The starting design was an 85-residue minibinder set against a nitrilase-related carbon-nitrogen hydrolase from Actinomycetes, possibly one domain of that protein. All structures and binding effects here came from computation, and experiments might show otherwise.

Target: MTLGVQICREIRFPEQWQHLADRGAQAFIYLTHAANPSEPAGVWCSHLISRAAENQRFVLAANVADPRQHCPSRVVSPRGEVLAEAAASQTAVIRTTIDLDESADWYLGQRRQDLLKLSYPARYPRQDPECGPGRVPSPSCALR

Starting design: HHFPEFDLINLNVDDVRVFPVTVRQSPPDADGPVIRVIVELPDGRSLRVEMPAAALNDDDDDDEEARRELMRQVRESLRELLRRQ

The predicted pose of the binder on its target:
Amino acid sequence: MTLGVQICREIRFPEQWQHLADRGAQAFIYLTHAANPSEPAGVWCSHLISRAAENQRFVLAANVADPRQHCPSRVVSPRGEVLAEAAASQTAVIRTTIDLDESADWYLGQRRQDLLKLSYPARYPRQDPECGPGRVPSPSCALR
Amino acid sequence: HHFPEFDLINLNVDDVRVFPVTVRQSPPDADGPVIRVIVELPDGRSLRVEMPAAALNDDDDDDEEARRELMRQVRESLRELLRRQ
């Protein structure tokens, strides 16, 4: 059994989950404290469904029972179906069964292989601790 | 240093494909681990992937420390699982 693990804001980056699937992950575990008040309601819930469906893998998502919770803890099927969901912001326990034979590579096997080989330059350049026009590197820059 | 490749949990389970799973949603002030996924194994042992809410920052805090702590907890759970037979 091989499981992929993602946390917090990693839900925003589908390429990371596809990478774990390519490395043999058969299902995903997601752990978060998603109570950021600046995030639109329902965005986390939509991400959980998409990460499961696009990879054809279960997502086992645990969140905190916080009044500001964006999306309750839930189990999502390889088809994007919510199999079980905690009551919003409540102490809860979800029990279900996963069958790894429901996981598939059919969608991922259809990806454009020429795009998978591309390396993209960062559009958002990394802060180099030794770069910075006319500056001594800050402590955080030097500790990079 | 780059984030260590702790993103995968690999267990040999002798062709078993079906697993009972438990997901716990706990208050942030609960004692001990509050963010928990538990996978039950065919021999009655369990894999626990769990952390205190304080070890996971809100979604603006993507630090390597939280991931390192998570993987420490996962490794300890794996050691306990292998020890118990």

The binder paired with two target strands through backbone hydrogen bonds: strand 2 ran along the target's Met1 to Val5, and strand 3 along its Ala92 to Leu100. The loop leading into binder helix 1 lay near target residues Ile7 to Arg9. Each candidate was made from, and compared with, the best design so far, called the template.

## Candidate 1

With V21W and Q25N in strand 3, predicted binding was greatly reduced. Binder Val21 had nestled among the target's Leu60, Thr96 and Ile98; tryptophan traded the Thr96 packing for Leu3. Asn25, shorter than glutamine, lost hydrogen bonds to target Gln69 and Ala87, probably for lack of reach.

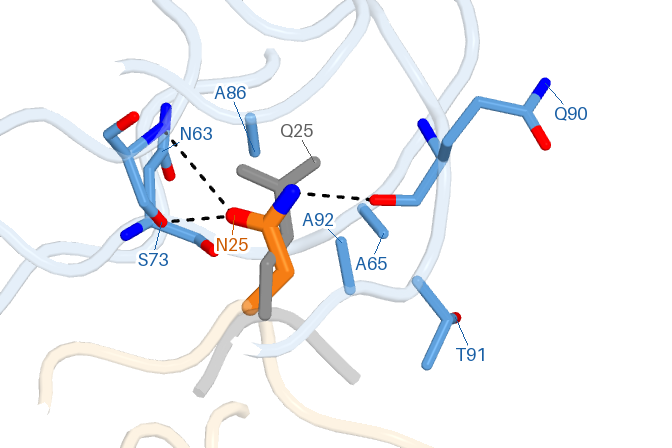
Q25N near target Ala65, Ser73 and Gln90, with the old side chain gray, the new one orange and target residues blue. In every panel, a dashed line is a polar contact in that particular model; the text goes by what most predictions agree on, which may be fewer bonds.

## Candidate 2

L8P, V21K and D58T ranked far lower, and the binder shifted. Its Pro8 lost target Ala25, and Lys21 made no stable contact, although Thr58 reached target Cys8. Proline cannot donate a backbone hydrogen bond and lysine is costly to bury, so either may have unsettled the strands.

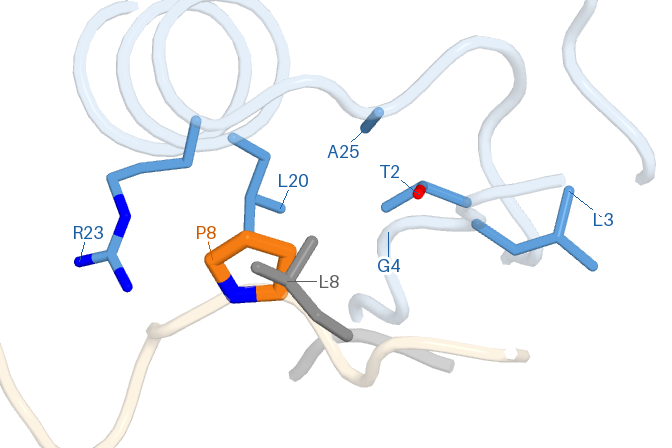
L8P beside target Leu20, Arg23 and Ala25.

## Candidate 3

P20Q, V23I and V49Y left predicted binding essentially unchanged, so the template stayed. Binder Ile23 kept valine's contacts with target Ala62 and Ile94 and added Leu60, suggesting room for another methyl group. Tyr49 met target Ile29, while Gln20 remained peripheral.

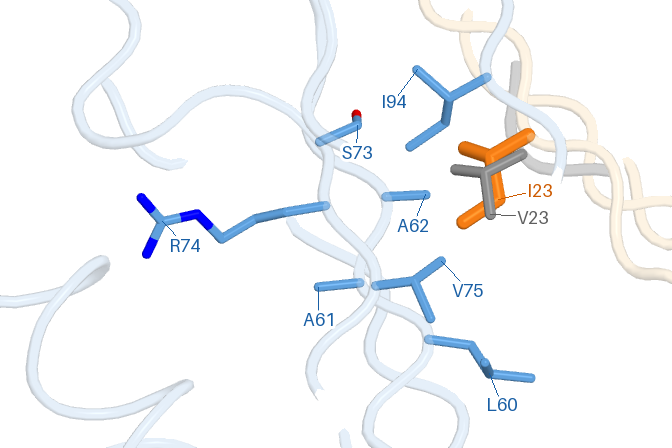
V23I among target Leu60, Ala62 and Ile94.

## Candidate 4

After L8M and F19P, the modelled interface deteriorated. Binder Met8 touched the same target residues as leucine had. In strand 3, Pro19 kept the backbone bond to target Ile98 but lost Met1, which phenylalanine had covered, making it the likelier culprit.

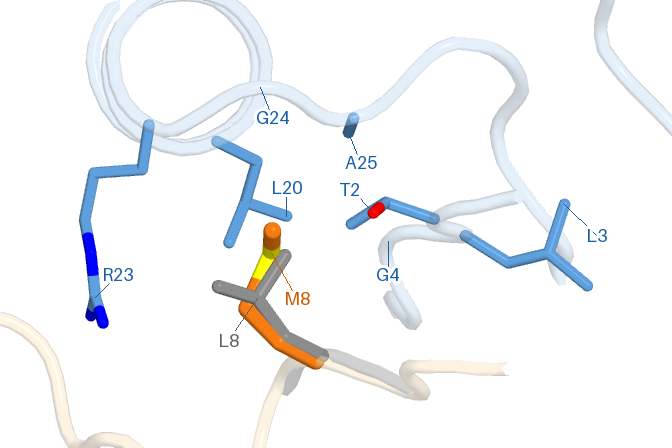
L8M near target Leu20, Arg23 and Ala25.

## Candidate 5

F19M with L47E was predicted to diminish binding. Binder Met19 retained target Met1 but exchanged Leu100 for Ile98. In strand 5, Glu47 lost leucine's faint touch on target Leu3. The missing aromatic ring or the added charge could have been responsible.

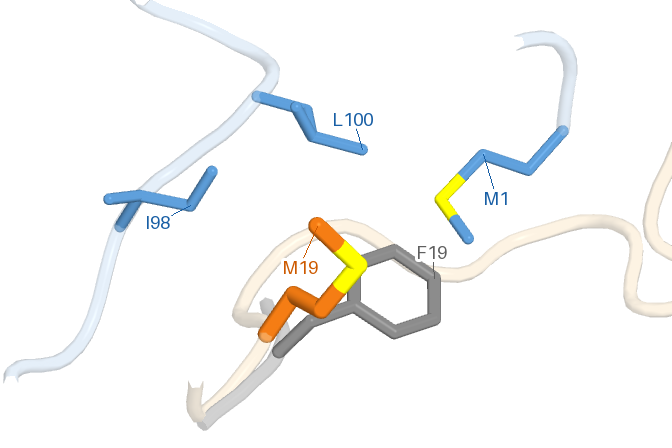
F19M with target Met1, Ile98 and Leu100.

## Candidate 6

L8M and D63I improved the modelled interface, and this candidate became the template. In binder helix 1, Asp63 had made no lasting contact, whereas isoleucine rested against target Ile7, Arg9 and Glu10. Even charged residues offer carbon chains for such packing. Met8 preserved leucine's contacts, so Ile63 was the more plausible contributor, though it was never tested alone.

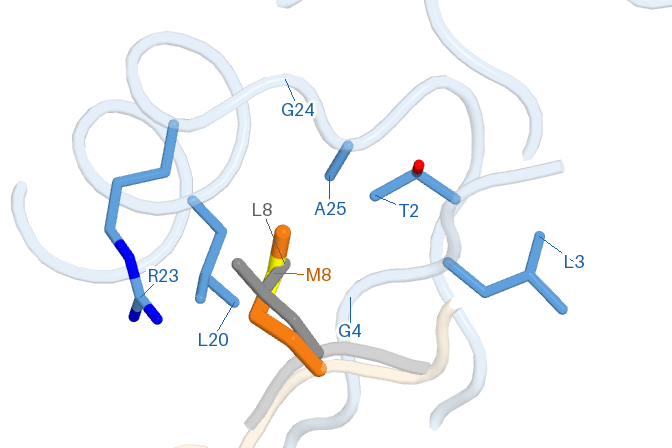
L8M alongside target Leu20, Arg23 and Ala25.

## Candidate 7

The combination of P28E, L41K and L70N ranked far lower. Binder Glu28, in a loop, hydrogen-bonded to target His33 but brought its negative charge close to Asp66. Lys41 found no partner, and Asn70 in helix 1 gave up leucine's contact with target Leu31. Repulsion and lost hydrophobic packing may both have counted.

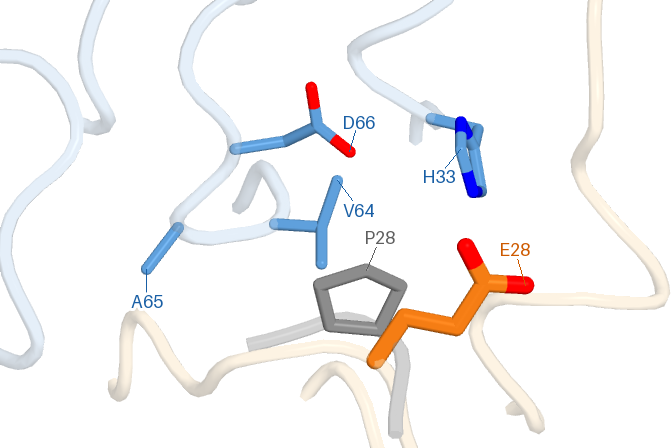
P28E near target His33 and Asp66.

## Candidate 8

M8R, P27L and D60S reduced predicted binding. Binder Arg8 hydrogen-bonded to the backbone of target Arg23, but placed like charges together and lost Leu20 and Ala25, probably a poor exchange. In the loops, Leu27 moved from target Thr91 to Ala65, and Ser60 kept a backbone bond to target Arg9.

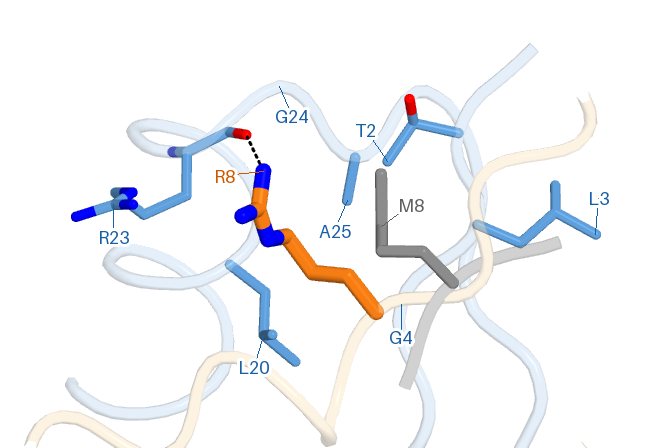
M8R beside target Leu20 and Arg23.

## Candidate 9

With E5N, R24I and Q25W, the modelled interface deteriorated. The binder's positions 5 and 24 kept similar contacts. Trp25 lay against target Val64, Ala65, Gln90 and Thr91 but made none of glutamine's hydrogen bonds, suggesting that bulk could not replace a well-placed amide.

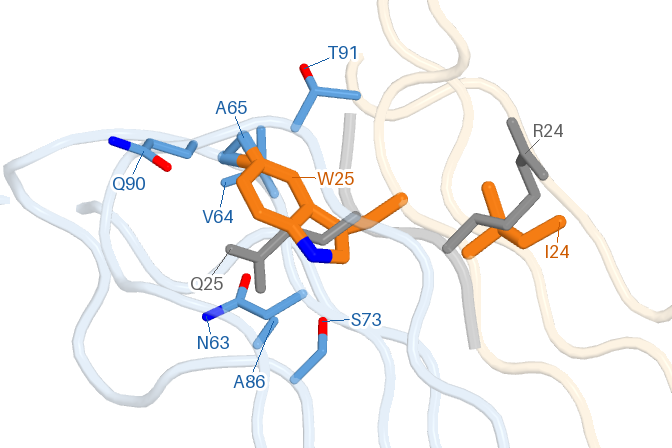
Q25W and R24I with target Val64, Ala65, Gln90 and Thr91.

## Candidate 10

T22M and V23F, neighbours in strand 3, were predicted to diminish binding sharply. Binder Met22 settled against target Val93, and Phe23 added Ala61 and Val75 to valine's partners. The ring may have crowded the site, since binder Val21 lost its packing with target Thr96, but the contacts did not clearly explain the drop.

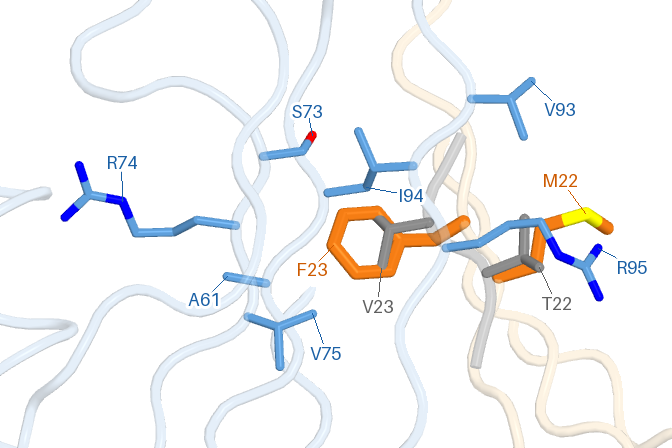
V23F and T22M near target Ala61, Val75, Val93 and Ile94.

## Candidate 11

Predicted binding fell steeply with I9V, V37A and D58P. The smaller binder residues Val9 and Ala37 lost packing, the former with target Val5 and the latter with Ile29 and Leu60, possibly leaving gaps. In the loop, Pro58 reached target His33 and Trp44 but gave up Cys8 and aspartate's hydrogen bond to Arg9.

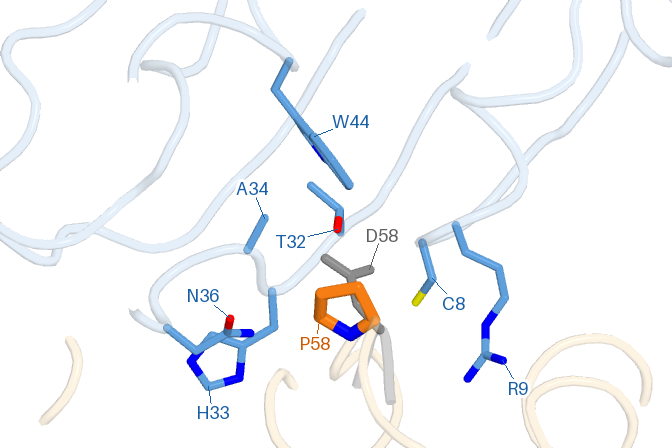
D58P among target Cys8, Arg9, His33 and Trp44.

## Candidate 12

L11Y, F19Y and Q25L ranked far lower. Binder Tyr11 added packing with target Met1, and Tyr19 kept phenylalanine's partners. Leu25 held the backbone bond to target Ala92, but its side chain could not hydrogen-bond to Gln69 or Ser73, the most evident loss.

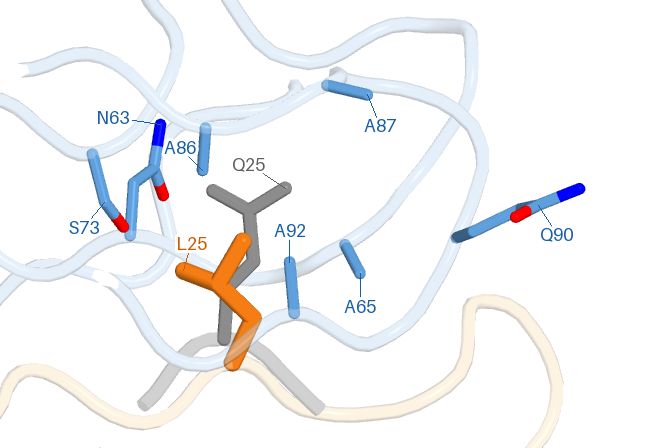
Q25L near target Ser73, Gln90 and Ala92.

## Candidate 13

P4A, S26I and D61L were predicted to boost binding, and all were carried into the new template. Binder Ala4 stayed off the target, and Ile26 kept serine's backbone bond to target Ala65. The clearest change was in the loop before helix 1, where Leu61 replaced an unengaged aspartate, touched target Cys8 and made a backbone hydrogen bond to Arg9. That extra foothold may explain the gain.

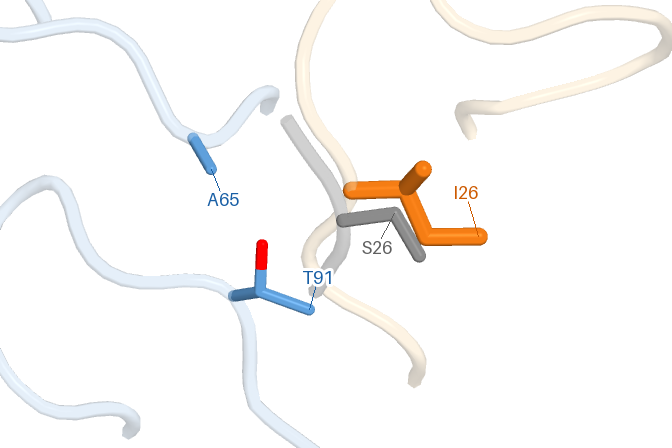
S26I beside target Ala65 and Thr91.

## Candidate 14

On introducing V23W, P27L and V34K, the modelled interface deteriorated badly. Binder Trp23 lost target Ala62 and Ile94, along with its backbone pairing, probably because it was too large. Leu27 lost proline's contacts with target Ala65 and Thr91, and Lys34 in strand 4 found no partner.

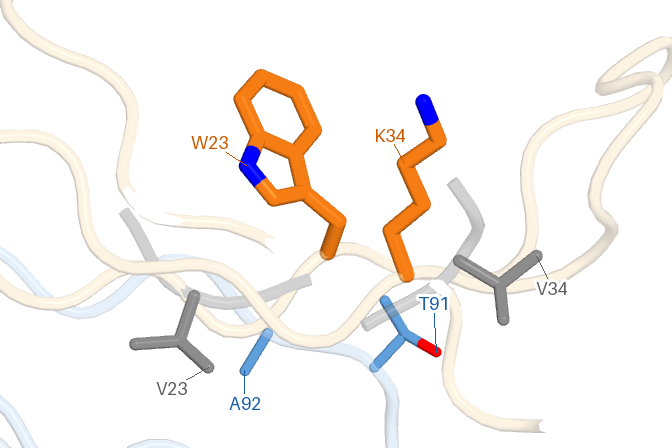
V23W and V34K with target Thr91 and Ala92, the old binder overlaid on the new pose.

## Candidate 15

V13A, P27A and L61V, all in loops, ranked lower. Binder Ala13 only grazed target Met1, and Ala27 replaced proline's packing with a backbone bond to target Thr91. Val61 kept leucine's partners. Each side chain shrank, so thinner packing was a plausible cause.

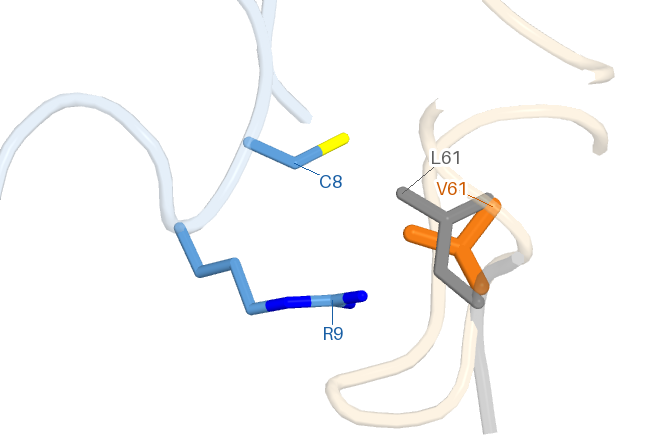
L61V next to target Cys8 and Arg9.

## Candidate 16

With L56F, D58Y and I63L, predicted binding was much reduced. Binder Leu56 had bridged target Ile7, Cys8, Leu31 and Thr32; phenylalanine lost the first two and gained His33. Tyr58 also met target His33 and hydrogen-bonded to Arg68, while Leu63 kept isoleucine's contacts. The aromatic rings may have fitted this loop site poorly.

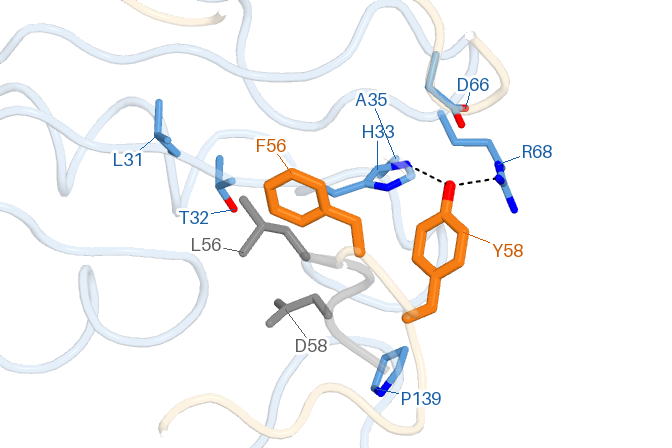
L56F and D58Y near target Leu31, Thr32, His33 and Arg68.

## Candidate 17

I9R, R24L and L61Q were predicted to diminish binding. Binder Arg9 lost isoleucine's backbone bond to target Leu3 and its packing with Val5. Strand pairing rearranged nearby, perhaps to avoid burying the charge. Gln61 lost target Cys8, while Leu24 still touched Val93.

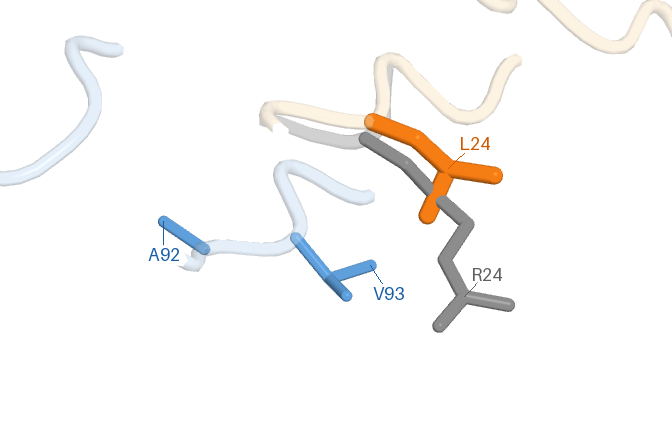
R24L beside target Ala92 and Val93.

## Candidate 18

F19S and E40I ranked far lower. Binder Ser19 lost phenylalanine's packing with target Met1 and Leu100 and its backbone bond to Ile98. In strand 4, Ile40 could not keep glutamate's salt bridge with target Arg95. Either loss could have weakened the modelled interface.

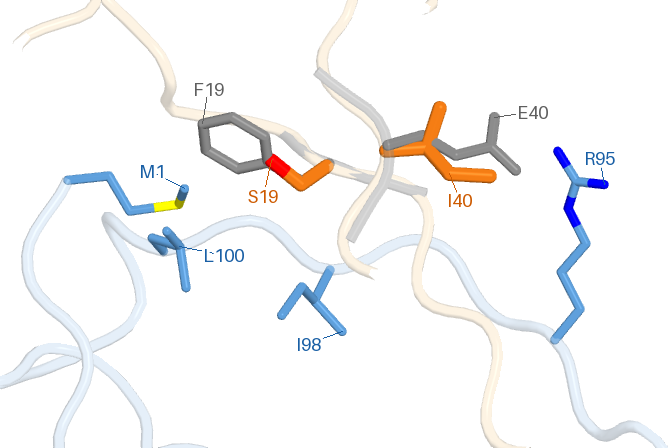
F19S and E40I with target Met1, Arg95, Ile98 and Leu100.

## What the predictions favored

Candidate 13 was the best overall. Carrying P4A, L8M, S26I, D61L and D63I, it ranked far above the starting design, with a confidently predicted interface.

Final design: HHFAEFDMINLNVDDVRVFPVTVRQIPPDADGPVIRVIVELPDGRSLRVEMPAAALNDDDLDIEEARRELMRQVRESLRELLRRQ

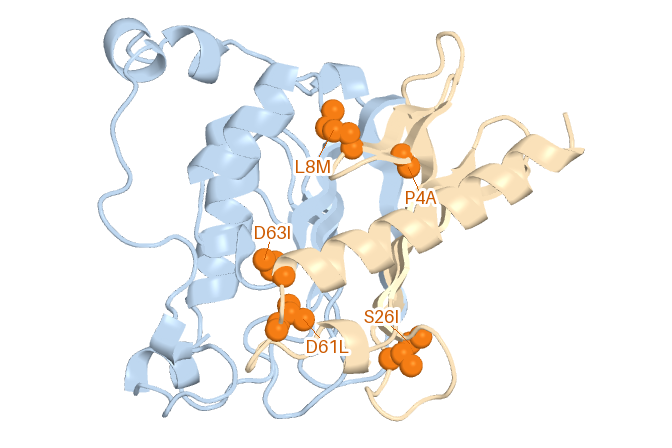
The final complex, with the target pale blue, the binder pale orange and side chains differing from the start as orange spheres.

Because mutations came in groups, preferences at single positions remained inferences. The predictions favored keeping both strand pairings, supported by hydrophobic binder residues: leucine or methionine at 8 against target Leu20, Ile9 against Val5, Phe19 across Met1 and Leu100, Val21 against Leu60 and Ile98, and valine or isoleucine at 23 against Ala62 and Ile94. Binder position 25 appeared to need glutamine's length and amide to hydrogen-bond with target Gln69, Ser73 and the nearby backbone.

Around target Ile7 to Glu10, the models favored the binder's aliphatic Leu56, Leu61 and Ile63. They also retained salt bridges from binder Asp7, Arg17, Glu40 and Arg67 to target Arg23, Asp101, Arg95 and Glu10, respectively. The changes to avoid, on these predictions, were aromatic bulk at binder positions 21, 23 and 56, small side chains at 19 and 37, charges or proline in the hydrophobic strand positions, and like charges beside target Arg23 or Asp66.